# Reshaping a Nanobody Against a Sorting Domain: Greasy Patches, Lysines and a Strand Edge

The target is the T9SS type A sorting domain-containing protein from Bacteroides, perhaps only one domain of it. Its binding site poses a mixed chemical problem: oily side chains lie close to positively charged lysines, and a nearby strand offers backbone groups for hydrogen bonding. A binder has to satisfy all three at once.

The binder is a nanobody, numbered sequentially along the chain shown, not by an antibody scheme.

Target sequence: MYLSPNPTKGYCCIEGTDSEKIRDVKIFNLSGKIEREFFSNKFDISNMEKGIYLVQVSTENTRCSLKLVKE

Starting binder sequence: QVQLQESGGGLVQAGGSLRLSCAASGSDISNDILGWYRQAPGKEREFVATIDDDGYTDYADSVKGRFTISRDNAKNTVYLQMNSLKPEDTAVYYCAVIKLLSGSGDPYKIYWGQGTQVTVSS

Here is the predicted structure of the unmutated complex.
Amino acid sequence: MYLSPNPTKGYCCIEGTDSEKIRDVKIFNLSGKIEREFFSNKFDISNMEKGIYLVQVSTENTRCSLKLVKE
Amino acid sequence: QVQLQESGGGLVQAGGSLRLSCAASGSDISNDILGWYRQAPGKEREFVATIDDDGYTDYADSVKGRFTISRDNAKNTVYLQMNSLKPEDTAVYYCAVIKLLSGSGDPYKIYWGQGTQVTVSS
């Protein structure tokens, strides 16, 4: 499971998993606050500040944490 | 567990420079996000700079162009080069190691150093 593009200018897709199994996608800043929440393997963070973010992807059976760079 | 030891703080005149170092032990940090935060008296701890495992850097606007974060994975160490220091930069500086978690409720854990004082006199 990985994010593409990464770095992103806004649009991002979760790859390497079945998109129908994704339940939620939470984007945390490095202070631990949730900035955004999505419910799809594709999402857009164009309106977020440049920086490094943490993405928690929850599926039916697993939870995975990924790093995302927003340019 | 990871233990963090900051060094390089001190008293410096405005316009001067300092280089902070933070050595990690107990865990390899080559795959972690590393950072520097600071806390002035009476204020909340604030973001200063981060560097990720691929070398991507980010800075607070207040330090952009003056501070440079870097890492030396062979020495398990993160640095902060601080140039053109201002009295407003006076704070306790903390290094941070951010480790990603999977299979838990929390996406990460932050390990903090004990802090090093930086005092910038006018």
């Amino acid at each position: 499971m990985y994010l593409s593009p990464n770095p992103t200018k806004g649009y991002c897709c979760i790859e390497g998993t079945d998109s129908e199994k994704i339940r939620d996608v939470k984007i945390f800043n490095l202070s631990g606050k949730i900035e955004r929440e999505f419910f799809s393997n594709k999402f857009d963070i164009s309106n977020m500040e440049k920086g490094i973010y943490l993405v928690q992807v929850s599926t039916e059976n697993t939870r995975c944490s990924l790093k995302l760079v927003k340019e | 567990q990871v233990q963090l030891q900051e060094s390089g703080g001190g008293l410096v005149q405005a316009g001067g420079s300092l280089r902070l170092s933070c050595a990690a032990s107990g865990s390899d940090i080559s795959n972690d996000i590393l950072g520097w935060y600071r806390q002035a008296p009476g204020k909340e701890r604030e973001f200063v700079a981060t560097i990720d495992d691929d070398g991507y850097t980010d800075y607070a606007d207040s330090v952009k162009g003056r501070f440079t974060i870097s890492r030396d994975n062979a020495k398990n160490t993160v640095y902060l080069q601080m140039n053109s220091l201002k009295p407003e930069d006076t704070a306790v500086y903390y290094c941070a190691v951010i480790k990603l978690l999977s299979g838990s409720g929390d996406p990460y854990k932050i390990y903090w150093g004990q802090g090093t004082q930086v005092t910038v006199s006018s």

Everything here is computed: a structure prediction model's view of the interface, not a laboratory measurement, settles each outcome.

At the start, the binder's CDR2 sets Asp52, Asp53 and Asp54 against the target's Lys67, with Tyr56 against Ile52 and Val69. In CDR3, Leu100 covers Leu54, Ser65 and Leu66, while the backbone around Leu101 to Pro107 bonds to Arg63 and Ser65. Each step edits the working design, the best so far.

## Step 1: Y56S

Y56S, in CDR2, is expected to reduce affinity greatly, so the working design stays as it is. Tyr56 rests on the target's Ile52 and Val69. With serine, the model finds no dependable placement for the binder. A likely reason is that serine is too small and polar to replace the aromatic ring on this oily patch.

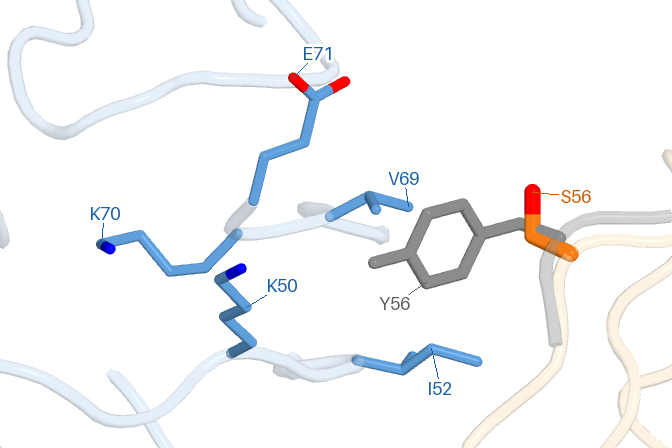
Y56S, with the old side chain in gray, the new one in orange and the target's Lys50, Ile52, Val69, Lys70 and Glu71 in blue. Only one of the repeated predictions is pictured each time, with dashes for its possible hydrogen bonds; the text goes by what most predictions agree on, which may be fewer bonds.

## Step 2: D58K and S102Y

Together, D58K in CDR2 and S102Y in CDR3 make a far poorer predicted binder, and neither is kept. Asp58 lies loosely against the target's Lys50, Gly51 and Ile52, and Ser102 against Arg63, Cys64 and Ser65. The edited pair has no reliable pose. Lysine brings like charge near Lys50, which may contribute, but the two effects cannot be separated.

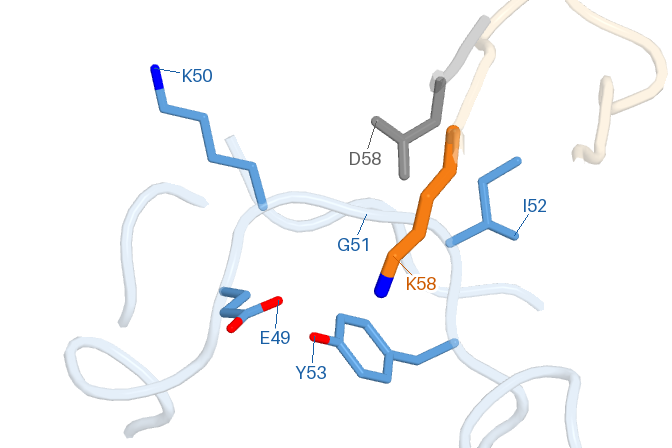
D58K near the target's Glu49, Lys50, Gly51, Ile52 and Tyr53.

## Step 3: D28T, S104R and Y108F

D28T in CDR1, with S104R and Y108F in CDR3, is predicted to leave binding about where it was; the working design is unchanged. Residue 28 has no steady contact before or after. Ser104 gives up a backbone hydrogen bond to the target's Arg63, and Arg104 only grazes that residue. Tyr108 loses its side-chain hydrogen bond to the backbone of Gly32, but Phe108 still covers Gly32 and Leu54 and adds Phe28. The retained aromatic surface may offset the lost bond.

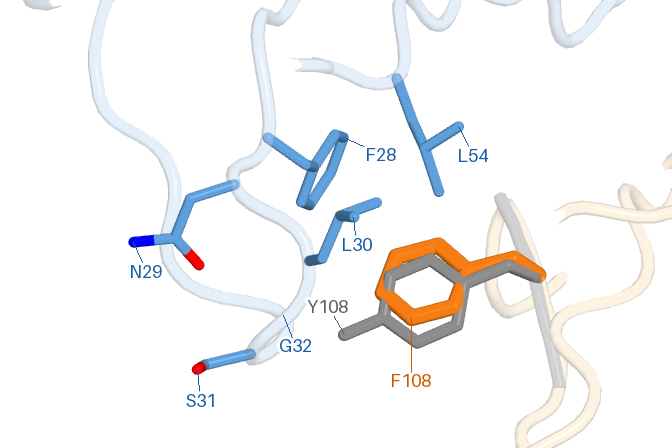
Y108F beside the target's Phe28, Asn29, Leu30, Ser31, Gly32 and Leu54.

## Step 4: D52S

D52S, in CDR2, is predicted to make little difference to binding, and the working design keeps Asp52. The aspartate touches Ile52 and pairs with Lys67 of the target; serine makes only light contact with both. Ile98 of the binder also loses its packing on Leu30. The neighboring Asp53 and Asp54 still pair with Lys67, which may cushion the loss of one charge.

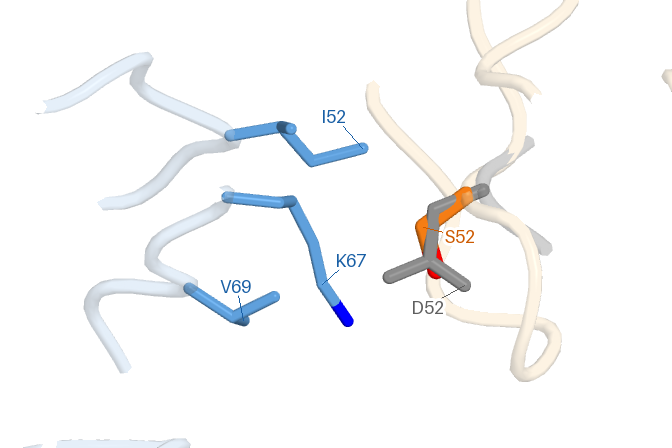
D52S facing the target's Ile52, Lys67 and Val69.

## Step 5: D52N

At the same position, D52N is predicted to impair binding, so Asp52 remains. Asn52 swaps the salt bridge for a hydrogen bond to the target's Lys67. Asn31 adds a backbone hydrogen bond to Lys67 and Ile33 reaches Ile52, but Asp54 loses its own salt bridge. Since serine at 52 costs little, the missing charge there cannot be the whole story; weaker pairing by both aspartates together is a plausible cause.

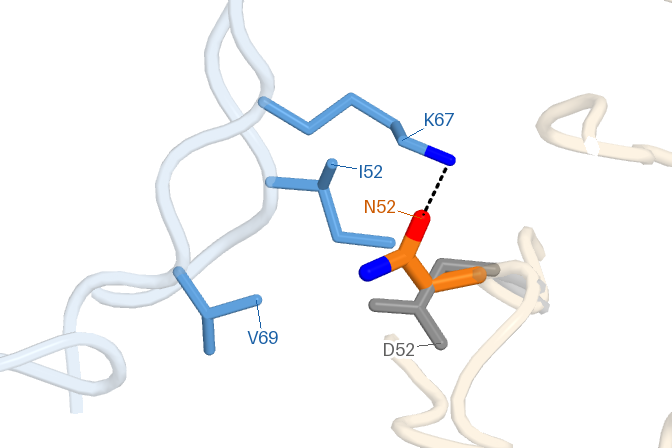
D52N facing the target's Ile52, Lys67 and Val69.

## Step 6: L100A and Y108G

A much poorer predicted binder results from L100A and Y108G, both in CDR3, and the working design stands. Leu100 covers the target's Leu54, Ser65 and Leu66; Tyr108 covers Gly32 and Leu54. With both cut back, no trustworthy pose emerges. The shared loss of bulk over Leu54 probably matters, though the pair does not show which edit costs more.

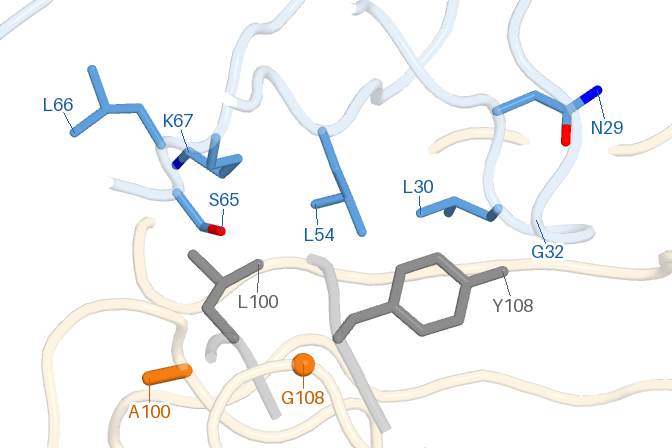
Y108G and L100A, laid onto the earlier pose, near the target's Asn29, Leu30, Gly32, Leu54, Ser65, Leu66 and Lys67.

## Step 7: L101F and P107G

L101F and P107G, both in CDR3, are together expected to enhance affinity, and both enter the working design. Residue 101 now forms a backbone-to-backbone hydrogen bond with the target's Ser65. Gly107 keeps its backbone bond to Ser65 but gives up proline's packing on Phe28 and Gln56. Elsewhere, Asp58 settles on Ile52, Ser102 on Cys64, and Asp106 gains a backbone bond to Gln56, while Ile98 leaves Leu30. These added contacts may outweigh the lost ones; credit belongs to the pair.

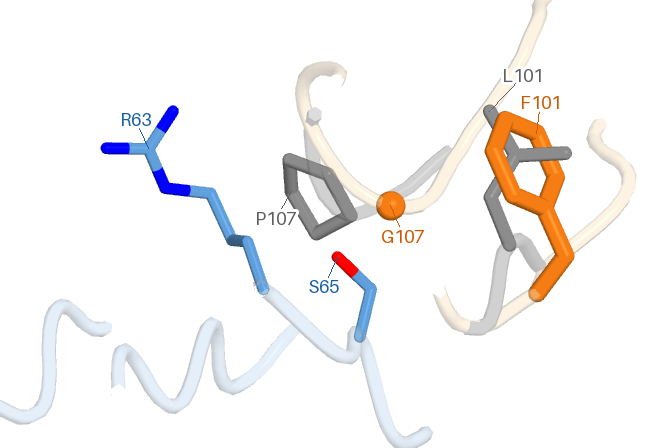
P107G and L101F near the target's Arg63 and Ser65, with the old binder laid onto the new pose.

## Step 8: D58S and S102P

D58S in CDR2 and S102P in CDR3 are predicted to impair binding severely, and the working design is retained. Asp58 packs on the target's Gly51 and Ile52, but Ser58 only brushes them. Pro102 likewise loses Ser102's firm contact with Cys64. The backbone bonds from Phe101 and Gly107 to Ser65 vanish too, so a disturbed CDR3 is a reasonable inference.

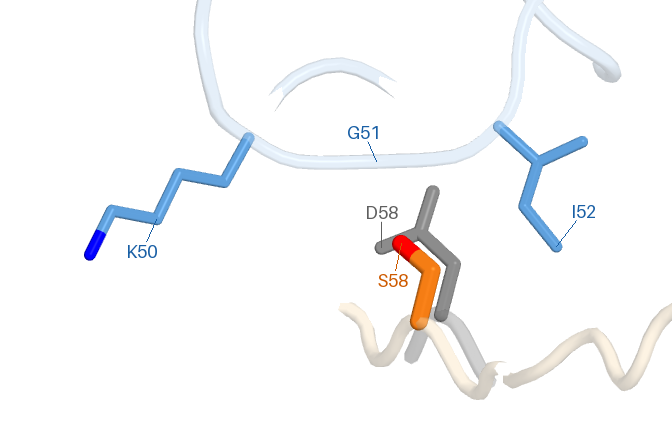
D58S beside the target's Lys50, Gly51 and Ile52.

## Step 9: D52S, G107P and Y108F

The trio of D52S in CDR2 with G107P and Y108F in CDR3 is a poorer predicted binder, so none is adopted. Ser52 still touches the target's Lys67 but without a salt bridge. Pro107 regains Phe28 and Gln56, and Phe108 covers Phe28, Gly32 and Leu54. Against that, Asp58 leaves Ile52, Ser102 leaves Cys64, and residue 101 keeps only a different backbone bond to Ser65. Extra oily contact apparently does not repay these losses.

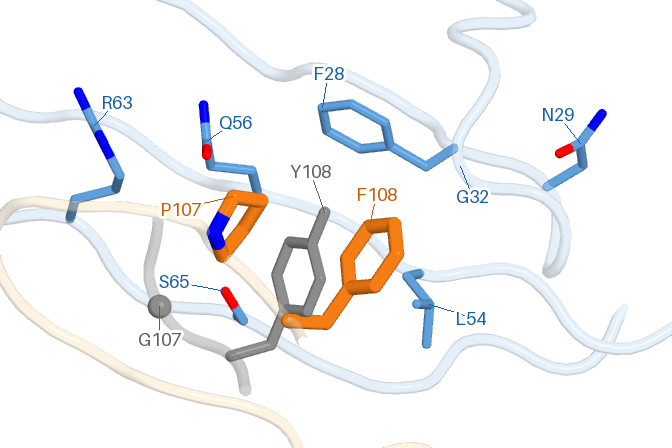
Y108F and G107P near the target's Phe28, Asn29, Gly32, Leu54, Gln56, Arg63 and Ser65.

## Step 10: L100K and Y108R

L100K and Y108R, in CDR3, are expected to reduce affinity greatly; the working design does not change. Leu100 packs on the target's Leu54, Ser65, Leu66 and Lys67, and Tyr108 on Leu54 and Ser65. No dependable pose survives the edits. Two positive charges suit neither oily Leu54 nor nearby Lys67, a probable joint cause.

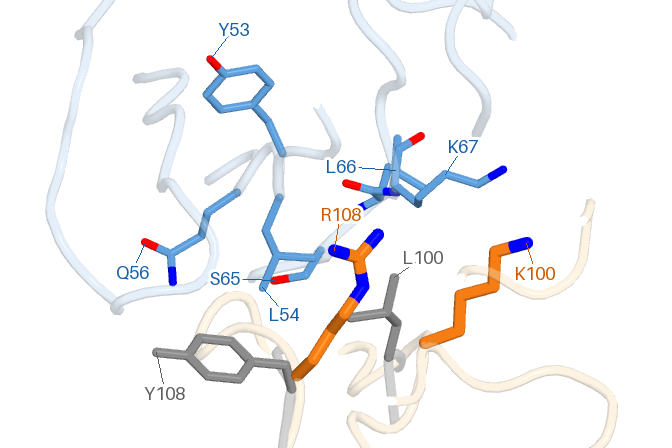
Y108R and L100K, laid onto the earlier pose, near the target's Tyr53, Leu54, Gln56, Ser65, Leu66 and Lys67.

## Step 11: D52E, D53E and L100F

With D52E and D53E in CDR2 and L100F in CDR3, binding is predicted to weaken, and all three are set aside. The binder shifts on the target. Glu52 and Glu53 lose their pairing with Lys67, as does the unedited Asp54. Phe100 packs on Ile52, Leu54 and Lys67 but leaves Ser65 and Leu66. The longer acids may fit less well here, although the combined edits leave that unproven.

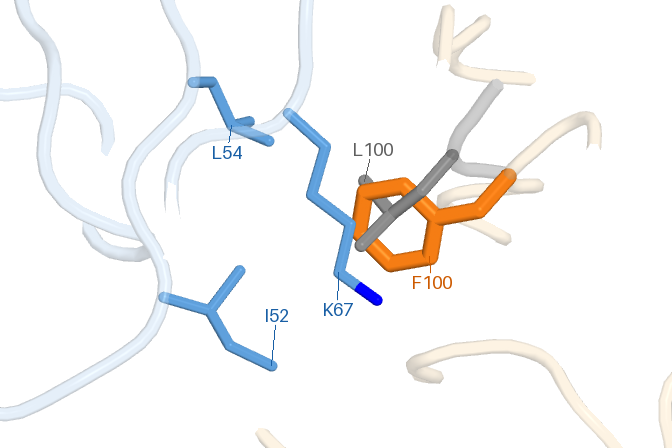
L100F near the target's Ile52, Leu54 and Lys67, with the old binder laid onto the new pose.

## Step 12: F101W, G105K and G107N

F101W, G105K and G107N, all in CDR3, form a poorer predicted binder, and the working design holds. Trp101 preserves the backbone pairing with the target's Ser65. Lys105 loses Gly105's faint contact with Arg63. Asn107 gains hydrogen bonds to Gln56 and Ser65, yet Asp106 drops its backbone bonds to those residues and its salt bridge to Arg63. That loss of pairing may outweigh asparagine's gains.

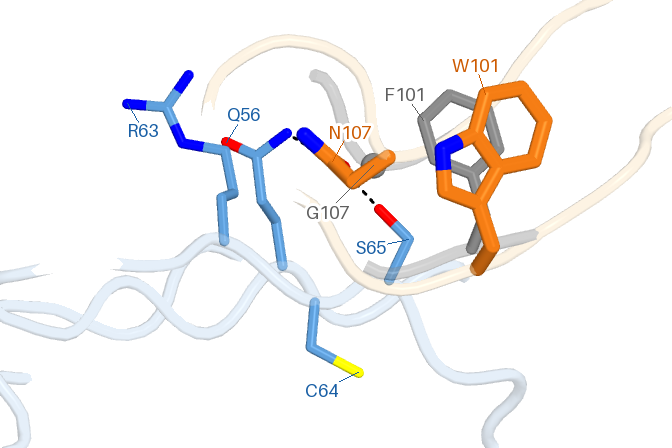
G107N and F101W near the target's Gln56, Arg63, Cys64 and Ser65.

## Step 13: G107P and Y108F

Without the edit at 52, G107P and Y108F are still predicted to impair binding, so Gly107 and Tyr108 stay. Pro107 packs on the target's Gln56 and keeps its backbone bond to Ser65; Phe108 covers Phe28, Gly32 and Leu54. Ile33 and Ile98 also reach Leu30. But Asp58, Ser102 and Asp106 lose contacts with Ile52, Cys64 and Gln56. Again, added oily packing seems not to compensate.

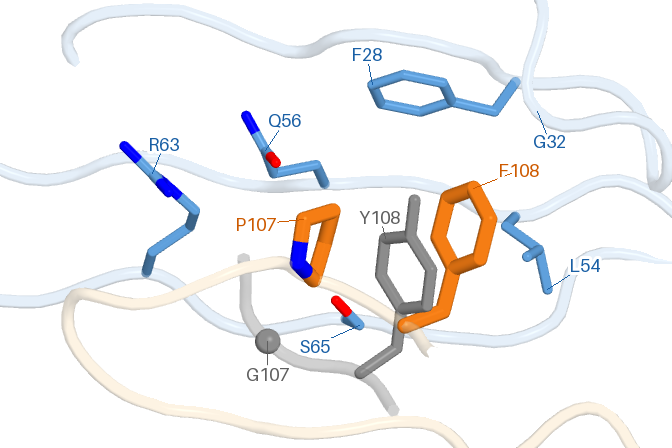
Y108F and G107P near the target's Phe28, Gly32, Leu54, Gln56, Arg63 and Ser65.

## Step 14: G105I and G107D

G105I and G107D, in CDR3, yield a far poorer predicted binder, and both glycines are retained. Ile105 has no steady contact. Asp107 bonds to the target's Gln56 and Ser65 and packs broadly, but Phe101 loses its backbone pairing with Ser65, and Asp106 loses its bonds to Gln56 and Arg63. A side chain at 107 may gain contacts at its neighbors' expense.

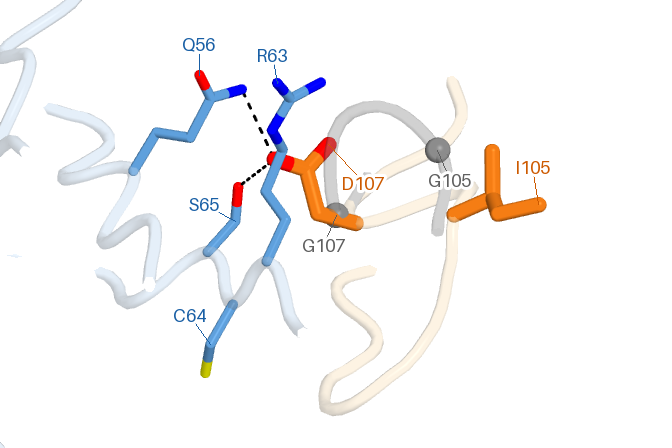
G107D and G105I near the target's Gln56, Arg63, Cys64 and Ser65.

## Step 15: T50S

T50S, a single edit in CDR2, is predicted to improve binding, and Ser50 joins the working design. Thr50 packs on the target's Leu30; the smaller serine makes only slight contact with Leu30 and Ile52. The contacts do not explain the gain.

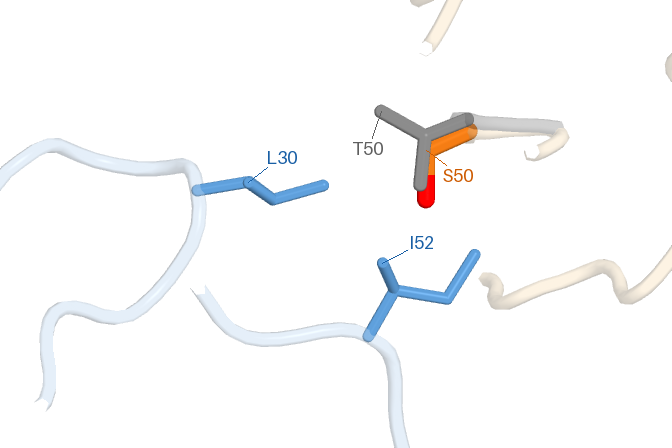
T50S beside the target's Leu30 and Ile52.

## Step 16: D52G, I98M and G105P

D52G in CDR2, with I98M and G105P in CDR3, is expected to reduce affinity sharply, leaving the working design intact. Asp52 pairs with the target's Lys67, Ile98 lightly touches Leu30 and Leu54, and Gly105 grazes Arg63. The edited binder has no reliable pose. Glycine removes a charge facing Lys67, a possible contributor among three edits.

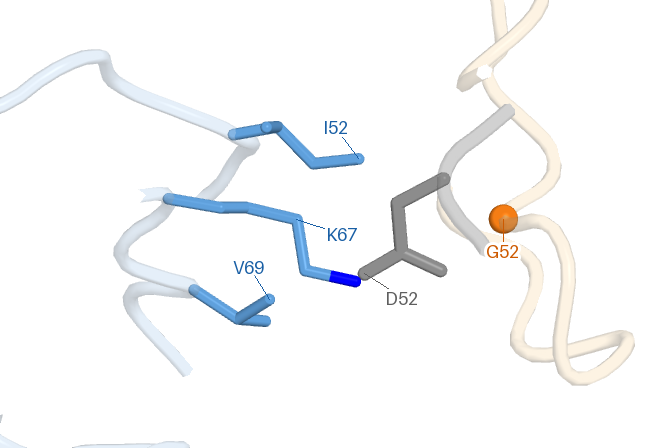
D52G facing the target's Ile52, Lys67 and Val69.

## Step 17: S104R, D106P and I110W

S104R, D106P and I110W, all in CDR3, together make a better predicted binder and are carried forward. Arg104 lightly touches the target's Asn61 and Arg63. Pro106 loses aspartate's salt bridge to Arg63 but keeps the backbone bonds to Gln56 and Ser65. Trp110 packs on Leu30, where Ile110 had no steady contact, although Tyr108 leaves Leu54. The large aromatic ring on Leu30 may help, but no edit is isolated.

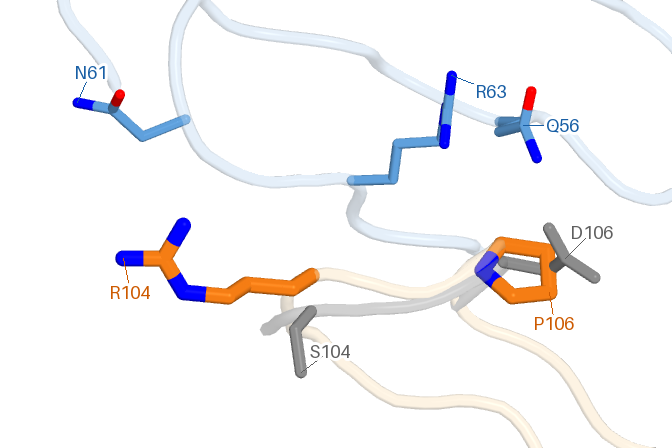
D106P and S104R near the target's Gln56, Asn61 and Arg63.

## Step 18: D58E, S102Y and Y108K

D58E in CDR2, with S102Y and Y108K in CDR3, is predicted to impair binding severely, and none is kept. Glu58 still packs on the target's Gly51 and adds a side-chain hydrogen bond to the backbone of Ile52. Tyr102, however, loses firm contact with Cys64, Lys108 loses Ser65, and Pro106 loses its backbone bond to Gln56. Exchanging an aromatic ring for a charged chain at 108 is one plausible cost.

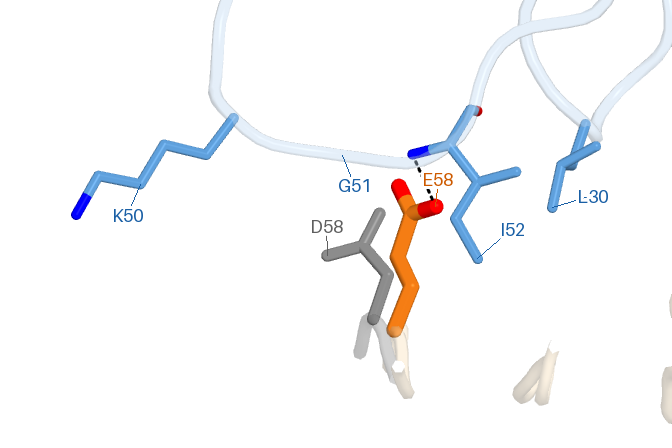
D58E near the target's Leu30, Lys50, Gly51 and Ile52.

## The overall best

The best design is the one reached at step 17, a far better predicted binder than the start. It carries T50S, L101F, S104R, D106P, P107G and I110W.

Final binder sequence: QVQLQESGGGLVQAGGSLRLSCAASGSDISNDILGWYRQAPGKEREFVASIDDDGYTDYADSVKGRFTISRDNAKNTVYLQMNSLKPEDTAVYYCAVIKLFSGRGPGYKWYWGQGTQVTVSS

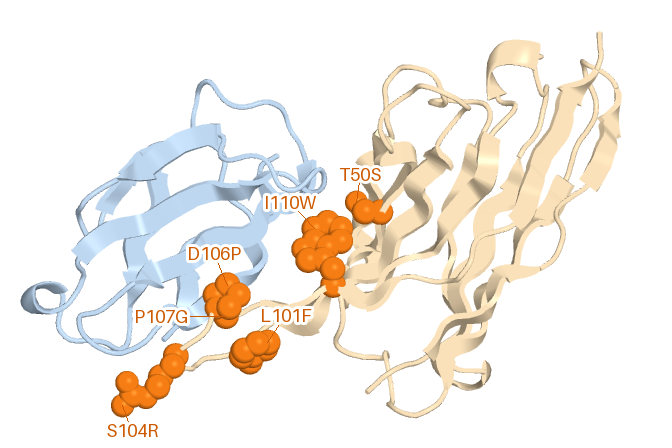
The whole final complex, with the target in pale blue, the binder in pale orange and the side chains that differ from the start as orange spheres.

## What this target wants from a binder

The predictions favor an aromatic residue at 56 over the target's Ile52 and Val69; this is the clearest lesson, since Y56S fails alone. They also favor short acids at 52, 53 and 54 facing Lys67. Position 52 tolerates serine in one setting but not asparagine, and the longer acids were tried only in company.

In CDR3, leucine at 100 and an aromatic residue at 108 suit the oily ground around Leu54. Small or positively charged replacements do badly there, though always in combination. Phenylalanine at 108 is neutral in one combination and accompanies losses in two others.

The backbone from 101 to 107 should stay free to bond with Gln56, Arg63 and Ser65. Phe101 with Gly107 is favored as a pair, and proline, asparagine or aspartate at 107 accompanies poorer predictions even when it adds contacts. Serine at 102 and aspartate at 58 are best left alone, though their edits were never separated.

Serine at 50 is favored without a clear reason. Trp110 offers a plausible cover for Leu30, but shares its credit with Arg104 and Pro106. Above all, contacts gained at one position should not be bought by breaking the salt bridges or backbone pairing beside it.